The target is a DUF4177 domain-containing protein from Actinomycetota.

Target sequence: MAGWGDDPELERLRGLIEEGWEVTDIVEDGNAPGGPLDTVKIAKDGATQEISSDHLAFHRYVEYLREQGA

Starting minibinder sequence: MEITEEIRKEVFELAREIILELKKKNKGPLSPELLEKFSRLVERLLYYALMGYAKEKYGDEAREFADLFVEYLESIKPEIQKLIKEVFSQ

Predicted complex (target, then binder):
């Protein structure tokens, strides 16, 4: 429970994906200040957003997205 | 695959090593914010280690255990935080 619900950025990203936003890029910065950081860029109908997190659950979701061909 | 007692022992031995390195590089006080950040970093590095172990044993099928590892690491987060506090207090 804590790992899935404790990262609001993950919750937000999953919701946007379910709403039809498409992943356009994934950036993994292992040298970011404060430790590894994952960024997912998404787009829908000409709008774009970036969502970032250092949580492991978010990173696991990034791995899932890459497995799906993102 | 299962998280056996042997795997748990190896996980905590590695966690201690990671935390000792964090202490060497971070001489200031261990604030609650820093504790949470270090917990996430330790968890990430332990995840990489567990995935590496699984890839050595199971090859590409290791991906099937990724969710198990995330769940396990979340379950031991209080113990990891306790260990961080113990090491930083030494």
């Amino acid at each position: 429970m804590a790992g899935w619900g404790d990262d609001p950025e993950l919750e937000r990203l999953r919701g946007l994906i379910e709403e039809g936003w498409e992943v356009t890029d994934i950036v993994e910065d292992g040298n970011a200040p404060g430790g590894p950081l994952d960024t997912v860029k998404i787009a829908k109908d000409g709008a774009t957003q970036e969502i970032s997190s250092d949580h492991l659950a978010f990173h696991r979701y990034v791995e899932y997205l890459r497995e799906q061909g993102a | 695959m299962e998280i056996t007692e042997e795997i748990r022992k190896e996980v905590f031995e590695l966690a201690r090593e990671i935390i000792l390195e964090l202490k060497k590089k971070n001489k200031g006080p261990l604030s609650p914010e820093l504790l949470e950040k270090f917990s996430r970093l330790v968890e990430r590095l332990l995840y990489y280690a567990l995935m590496g172990y699984a890839k050595e044993k199971y090859g590409d099928e290791a991906r099937e255990f990724a969710d198990l590892f995330v769940e396990y690491l979340e379950s031991i987060k209080p113990e990891i935080q306790k260990l961080i506090k113990e090491v930083f207090s030494q």

All structures and binding effects here are computed predictions that only experiments could confirm.

Trial 1. The binder's Tyr47, in helix 2, lies against target Leu56, His59 and Glu63 and hydrogen-bonds to Glu63. Is the p.Tyr47Asn variant predicted to be the better binder?

Prediction: No, far worse than the starting design. The variant cannot be placed reliably on the target. Asparagine is probably too short to replace the ring or reach Glu63.

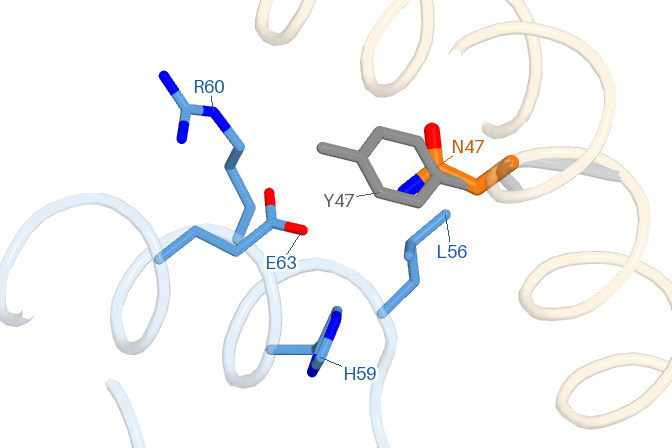
The p.Tyr47Asn swap overlaid on the earlier pose, with the old side chain gray, the new one orange, and target Leu56, His59, Arg60 and Glu63 blue. Dashes in these pictures mark polar contacts in a single prediction; the description keeps to bonds found in a majority of the models.

Trial 2. In binder helix 2, Arg40 and Arg44 form salt bridges with target Asp54 and Asp38 respectively, while Tyr48 grazes target His59. How would you characterise the combined effect of p.Arg40Met, p.Arg44His and p.Tyr48Arg?

Prediction: Strongly unfavourable for modelled binding. No dependable complex emerges. Losing the arginines that face the aspartates is a plausible cause, though no swap is isolated.

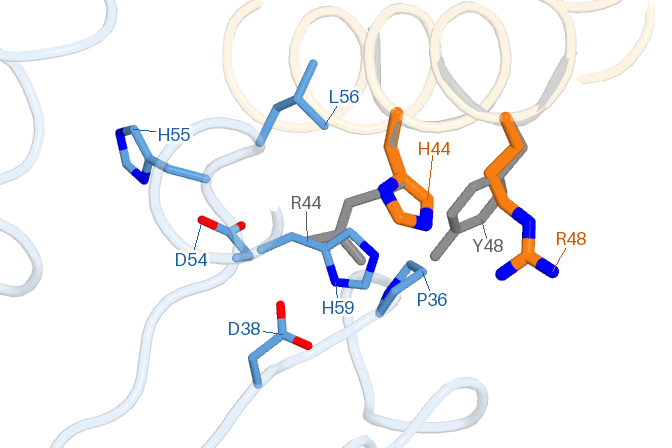
The p.Tyr48Arg and p.Arg44His swaps overlaid on the earlier pose, near target Asp38, Asp54 and His59.

Trial 3. Binder Ala66, in helix 3, rests against target Arg60. What happens to binding with p.Ala66Val?

Prediction: Computed binding decreases. The binder's placement becomes uncertain, perhaps because branched valine fits less easily beside Arg60.

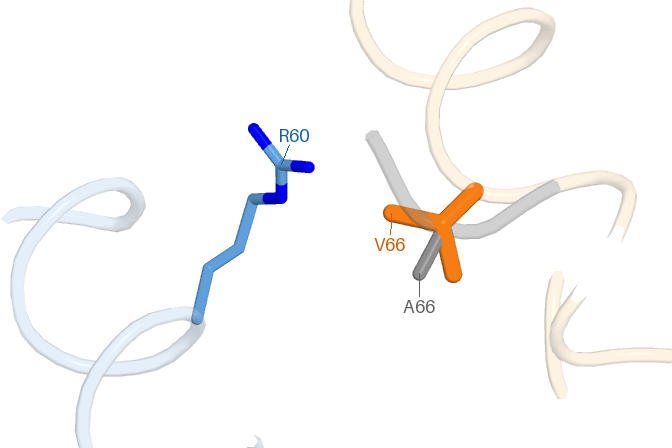
The p.Ala66Val swap beside target Arg60.

Trial 4. Binder Leu41 touches target Pro36, Ala66 meets target Arg60, and Glu74, in helix 3, hydrogen-bonds to the backbone of target Gly3. In what direction, if any, would p.Leu41Met, p.Ala66Val and p.Glu74Leu move binding?

Prediction: Expected binding stays about level, and the starting design remains the running best. Met41 contacts target Gly34 and Gly35, Val66 meets Arg60, Leu74 reaches target Trp4, and binder Tyr48 picks up Pro36. Since Val66 alone is unfavourable, another swap may be offsetting it.

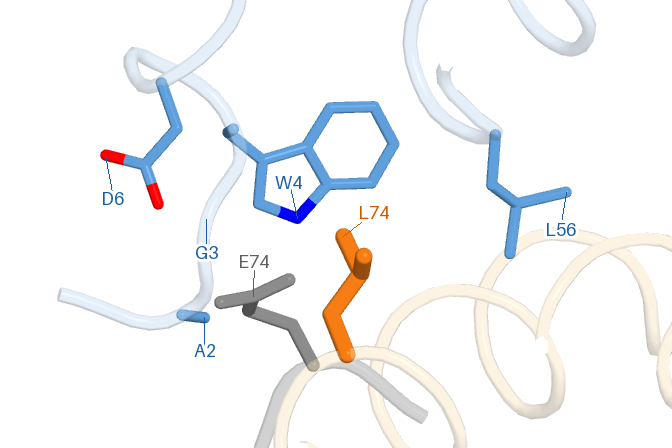
The p.Glu74Leu swap near target Gly3, Trp4 and Leu56.

Trial 5. Binder Glu74 touches Gly3 in the target's N-terminal loop and bonds to its backbone. Is p.Glu74Leu alone predicted to give a better binder?

Prediction: Yes, far better, and it becomes the running best. Leu74 settles against target Trp4, which also gains a hydrogen bond from binder Glu71. Covering the indole ring with a nonpolar side chain appears to outweigh the lost backbone bond.

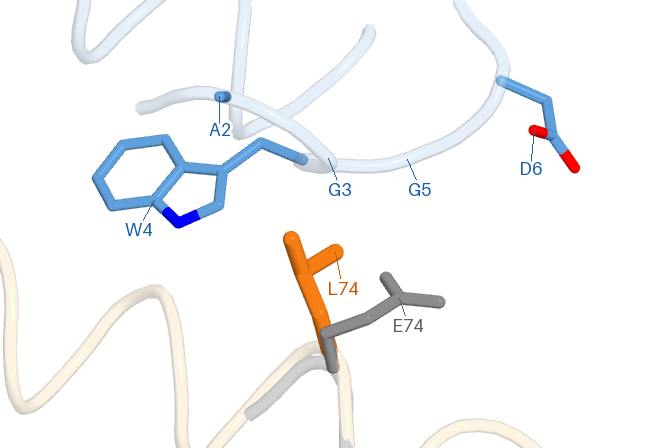
The p.Glu74Leu swap with target Ala2 through Asp6.

Trial 6. Binder Leu41 skims target Gly35 and Pro36, while Arg44 pairs with target Glu28 and Asp38 and leans on Pro36 and His59. How would you describe the effect of p.Leu41Phe with p.Arg44Asp?

Prediction: Very unfavourable, with modelled binding suffering heavily. No trustworthy arrangement is found. Aspartate would face acidic partners, so repulsion is a likely cause, although the bulky phenylalanine may contribute.

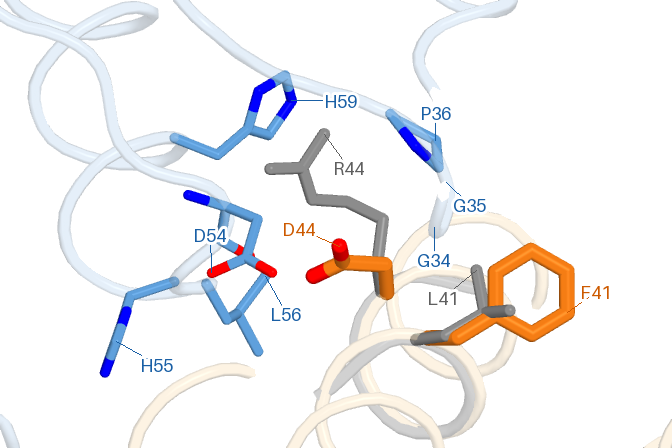
The p.Arg44Asp and p.Leu41Phe swaps overlaid on the earlier pose, near target Gly35, Pro36, Asp54 and His59.

Trial 7. Binder Arg40 pairs with target Asp54 and touches His55, Tyr47 hydrogen-bonds to target Glu63, and Asp67 pairs with target Arg60 and touches Trp4. If you introduce p.Arg40Lys, p.Tyr47Phe and p.Asp67Asn, what happens to binding?

Prediction: Computed binding falls sharply. Lys40 keeps the salt bridge but leaves His55, Phe47 loses Glu63, and Asn67 holds Arg60 by a hydrogen bond. Elsewhere, new contacts form with target His59 and Ala57, but binder Lys37 and Glu71 lose their bonds to Asp54 and Trp4. Even conservative swaps can remove a hydroxyl or charge, which probably matters here.

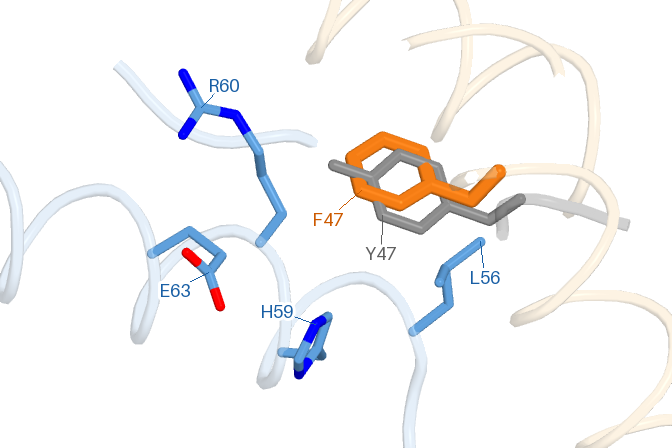
The p.Tyr47Phe swap among target Leu56, His59, Arg60 and Glu63.

Trial 8. In binder helix 3, Glu71 hydrogen-bonds to target Trp4 and Leu73 touches target Leu56. Which way, if any, would p.Glu71Asp and p.Leu73Ile move binding?

Prediction: Expected binding moves upward, and both swaps join the running best. Asp71 keeps the hydrogen bond and now nestles against Trp4, while Ile73 retains Leu56. Binder Arg44 gains a hydrogen bond to target His59, and binder Arg63 a salt bridge to target Glu67. Together the swaps may seat the helices more snugly.

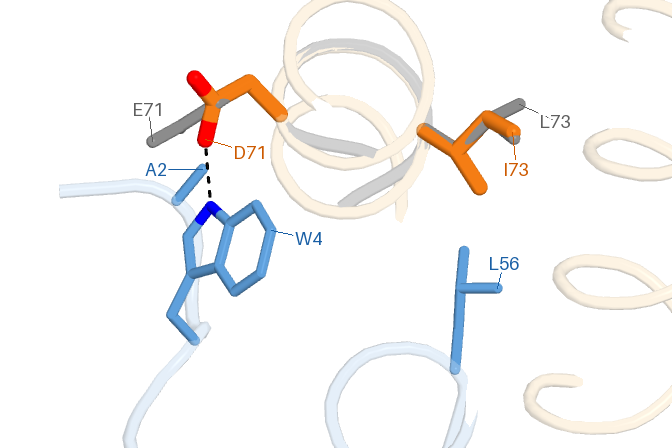
The p.Glu71Asp and p.Leu73Ile swaps with target Ala2, Trp4 and Leu56.

Trial 9. Binder Leu41 only brushes the target loop from Gly34 to Pro36. Is the p.Leu41Ile variant predicted to bind better?

Prediction: No, comparably, so the swap is not kept. Ile41 makes fuller contact with target Gly35, but this loop seems to care little which isomer it meets.

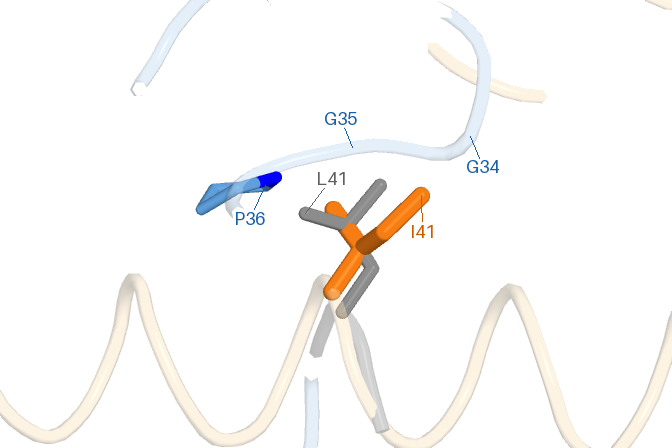
The p.Leu41Ile swap beside target Gly34, Gly35 and Pro36.

Trial 10. Binder Leu41 skims that same loop, Asp67 pairs with target Arg60, and Leu74 covers target Gly3 and Trp4. How would you characterise p.Leu41Arg, p.Asp67Arg and p.Leu74Trp together?

Prediction: Highly unfavourable for modelled binding. The complex is too uncertain for its contacts to be read. Arg67 may repel Arg60, and tryptophan may be too large for the space leucine fills.

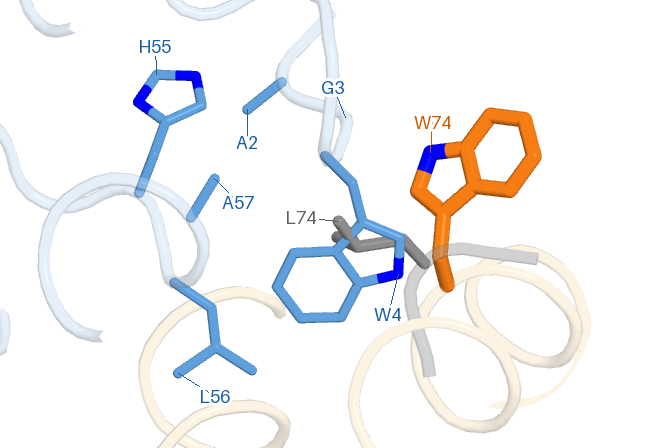
The p.Leu74Trp swap near target Gly3, Trp4 and Leu56.

Trial 11. Binder Asp67 and Leu74 still engage target Arg60 and the Gly3–Trp4 stretch respectively. What happens to binding with p.Asp67Thr and p.Leu74Arg?

Prediction: Computed binding drops steeply. Thr67 hardly reaches Arg60, and Arg74 only grazes target Met1. Binder Val70 and Asp71 lose their packing and hydrogen bond with Trp4, and binder Arg44 its bond to target His59. The missing salt bridge and loosened hold on Trp4 probably both count.

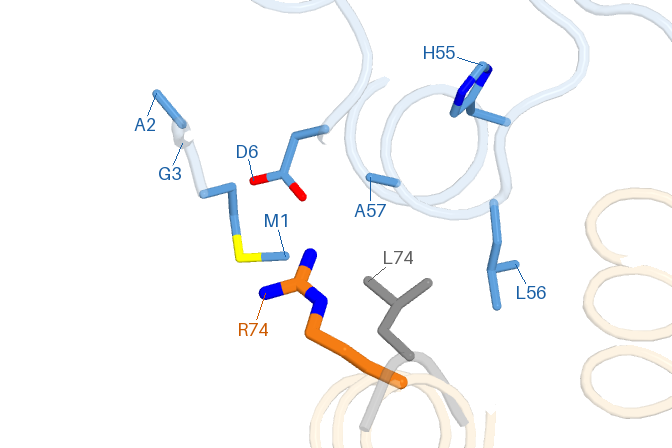
The p.Leu74Arg swap near target Met1, Gly3 and Leu56.

Trial 12. Binder Arg44 forms a salt bridge with target Asp38, hydrogen-bonds to target His59 and the Asp54 backbone, and lies along Pro36 and His59. In what direction, if any, would p.Arg44Tyr move binding?

Prediction: Expected binding moves downward. Tyr44 preserves the packing but none of those polar links. Despite new binder contacts with target Ala2 and His55, bulk seems unable to replace arginine's charged, hydrogen-bonding tip.

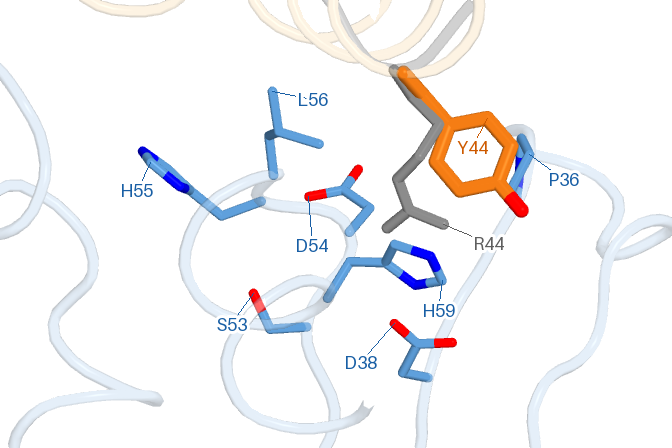
The p.Arg44Tyr swap among target Pro36, Asp38, Asp54 and His59.

Trial 13. Binder Glu43 brushes target Leu56, Ile73 presses against it, and Asp71 bonds to and rests on target Trp4. Is a variant with p.Glu43Tyr, p.Asp71Glu and p.Ile73Val predicted to be the better binder?

Prediction: No, worse. Tyr43 and Val73 both contact Leu56, but Glu71 only skims target Met1 and Trp4. Binder Lys77 gains a salt bridge to target Asp6, while binder Arg63 loses its own to target Glu67. The looser hold on Trp4 may be part of the cost.

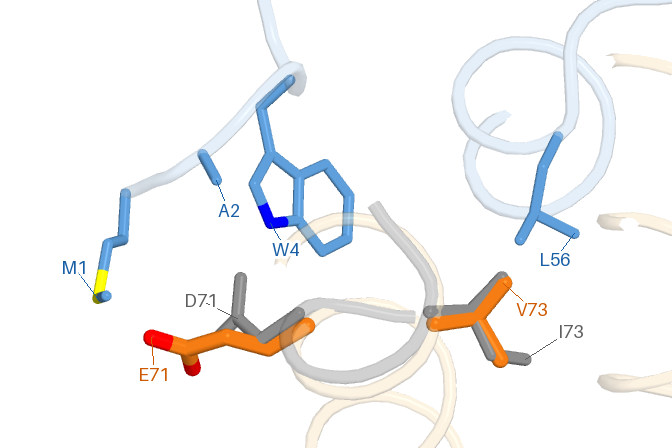
The p.Asp71Glu and p.Ile73Val swaps with target Met1, Trp4 and Leu56.

Trial 14. Binder Arg40 pairs with target Asp54 and touches His55, while Asp71 and Leu74 hold target Trp4. How would you describe the effect of p.Arg40Asn, p.Asp71Glu and p.Leu74Pro?

Prediction: Strongly unfavourable for modelled binding. Asn40 trades the salt bridge for a hydrogen bond, Glu71 scarcely meets Trp4, and Pro74 only grazes target Leu56, though binder Leu41 gains contact with target Pro36. Proline lacks a backbone NH and may also distort helix 3.

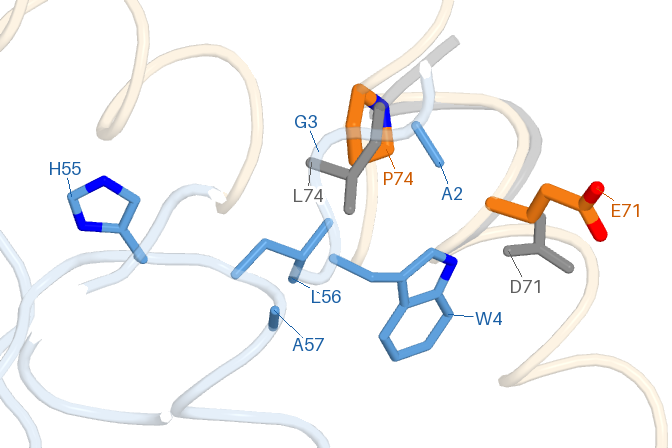
The p.Leu74Pro and p.Asp71Glu swaps near target Gly3, Trp4 and Leu56.

Trial 15. Binder Tyr48 rests on target His59, and Leu74 on target Gly3 and Trp4. If you introduce p.Tyr48Phe and p.Leu74Val, what happens to binding?

Prediction: Computed binding decreases. Both smaller side chains keep only faint contact with their partners, suggesting that reach matters. Binder Asp67 picks up Trp4, but binder Arg44 and Arg63 lose their links to the target's Asp54 backbone and Glu67.

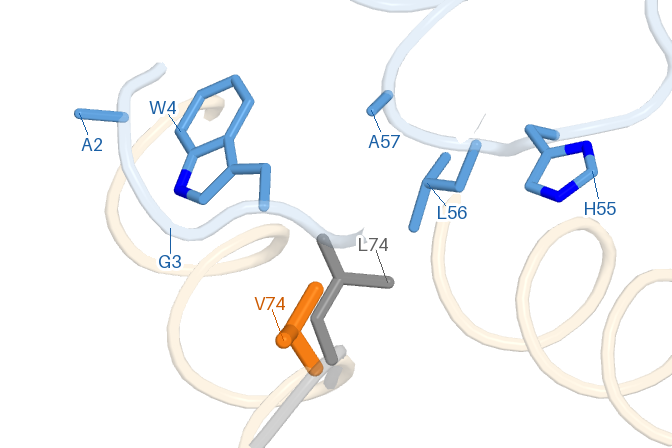
The p.Leu74Val swap near target Gly3, Trp4 and Leu56.

Trial 16. Binder Lys37 touches target Gly34, Arg63 pairs with target Glu67, and Ser75 brushes target Ala2. Which way, if any, would p.Lys37Leu, p.Arg63Tyr and p.Ser75Ala move binding?

Prediction: Expected binding stays roughly put, and the running best is unchanged. Leu37 and Ala75 keep similar contacts, Tyr63 only skims the target helix, and binder Leu74 adds target His55. The Arg63 salt bridge appears dispensable, unless the other changes compensate.

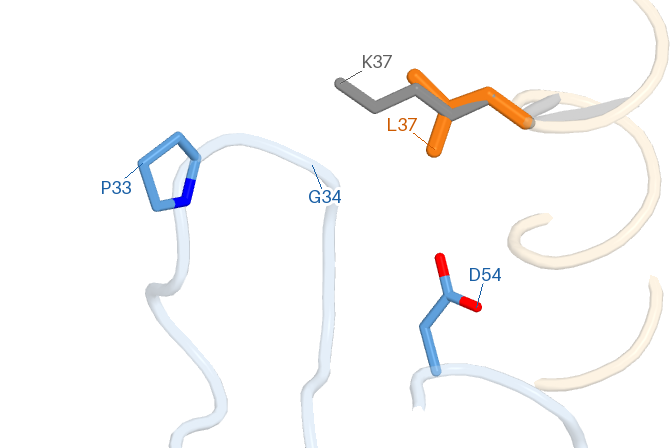
The p.Lys37Leu swap beside target Pro33, Gly34 and Asp54.

Trial 17. In binder helix 2, Lys37 touches target Gly34, Leu41 skims the same loop, and Glu43 brushes target Leu56. Are p.Lys37Asn, p.Leu41Ile and p.Glu43Gln predicted to make a better binder?

Prediction: Yes, better, and all three enter the running best. Asn37 hydrogen-bonds to the Gly34 backbone, Ile41 sits against target Gly35, and Gln43 still hardly meets Leu56. As Ile41 alone is neutral, the gain may come from the new bond, less negative charge near an acidic target, or the combination.

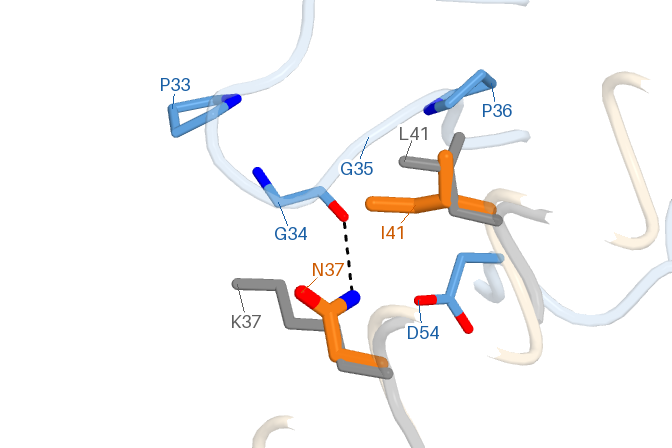
The p.Lys37Asn and p.Leu41Ile swaps along target Gly34, Gly35 and Pro36.

Trial 18. Binder Arg44 bonds to target Asp38, Asp54 and His59, Tyr48 leans on His59, and Ile73 on target Leu56. How would you characterise p.Arg44Leu, p.Tyr48Thr and p.Ile73Met together?

Prediction: Very unfavourable for modelled binding. The binder finds no convincing position. Leucine cannot make arginine's polar bonds, a likely cause that fits the other replacements of Arg44, though the accompanying swaps may add to it.

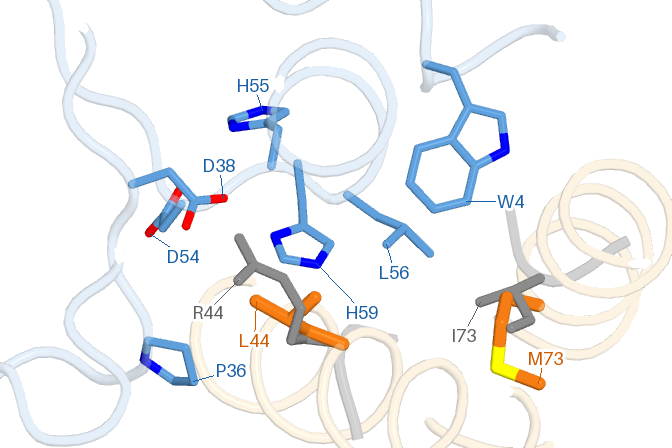
The p.Arg44Leu and p.Ile73Met swaps near target Asp38, Asp54, Leu56 and His59.

The overall best is the trial 17 design, carrying p.Lys37Asn, p.Leu41Ile, p.Glu43Gln, p.Glu71Asp, p.Leu73Ile and p.Glu74Leu. It is predicted to bind far better than the start, with a confidently modelled interface.

Final sequence: MEITEEIRKEVFELAREIILELKKKNKGPLSPELLENFSRIVQRLLYYALMGYAKEKYGDEAREFADLFVDYILSIKPEIQKLIKEVFSQ

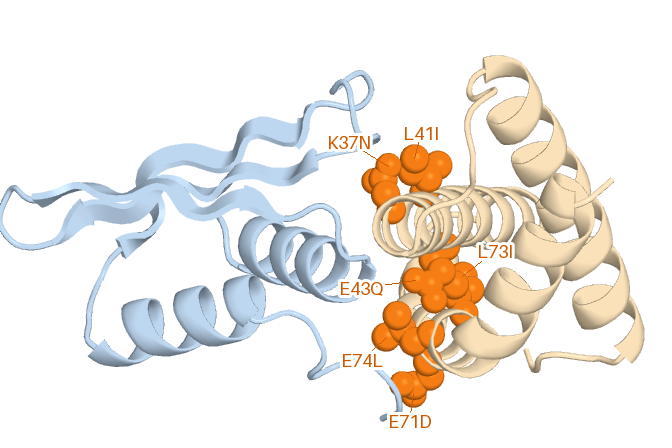
The whole final complex, with the target pale blue, the binder pale orange and side chains that differ from the start as orange spheres.

On binder helix 2, the predictions favour arginines at 40 and 44 facing target Asp54 and Asp38, and tyrosine at 47 spanning target Leu56, His59 and Glu63. Single swaps support Arg44 and Tyr47, whereas the case for Arg40, for Tyr48 against target His59 and for Asn37 at the target's Gly34 backbone rests on combined swaps. Position 41 accepts leucine or isoleucine.

On binder helix 3, they most clearly favour leucine at 74 against target Trp4. Less directly, they support Asp71 bonding to that tryptophan, Asp67 opposite target Arg60, and nonpolar Val70 and Ile73 over target Leu56, although Val70 is never varied.

The predictions argue against removing or reversing the charges at binder positions 40, 44 and 67, shortening Tyr47, and enlarging Ala66 to valine. At 74, designs with a charged, smaller, much larger or helix-breaking residue are all predicted to bind less well than their counterparts with leucine.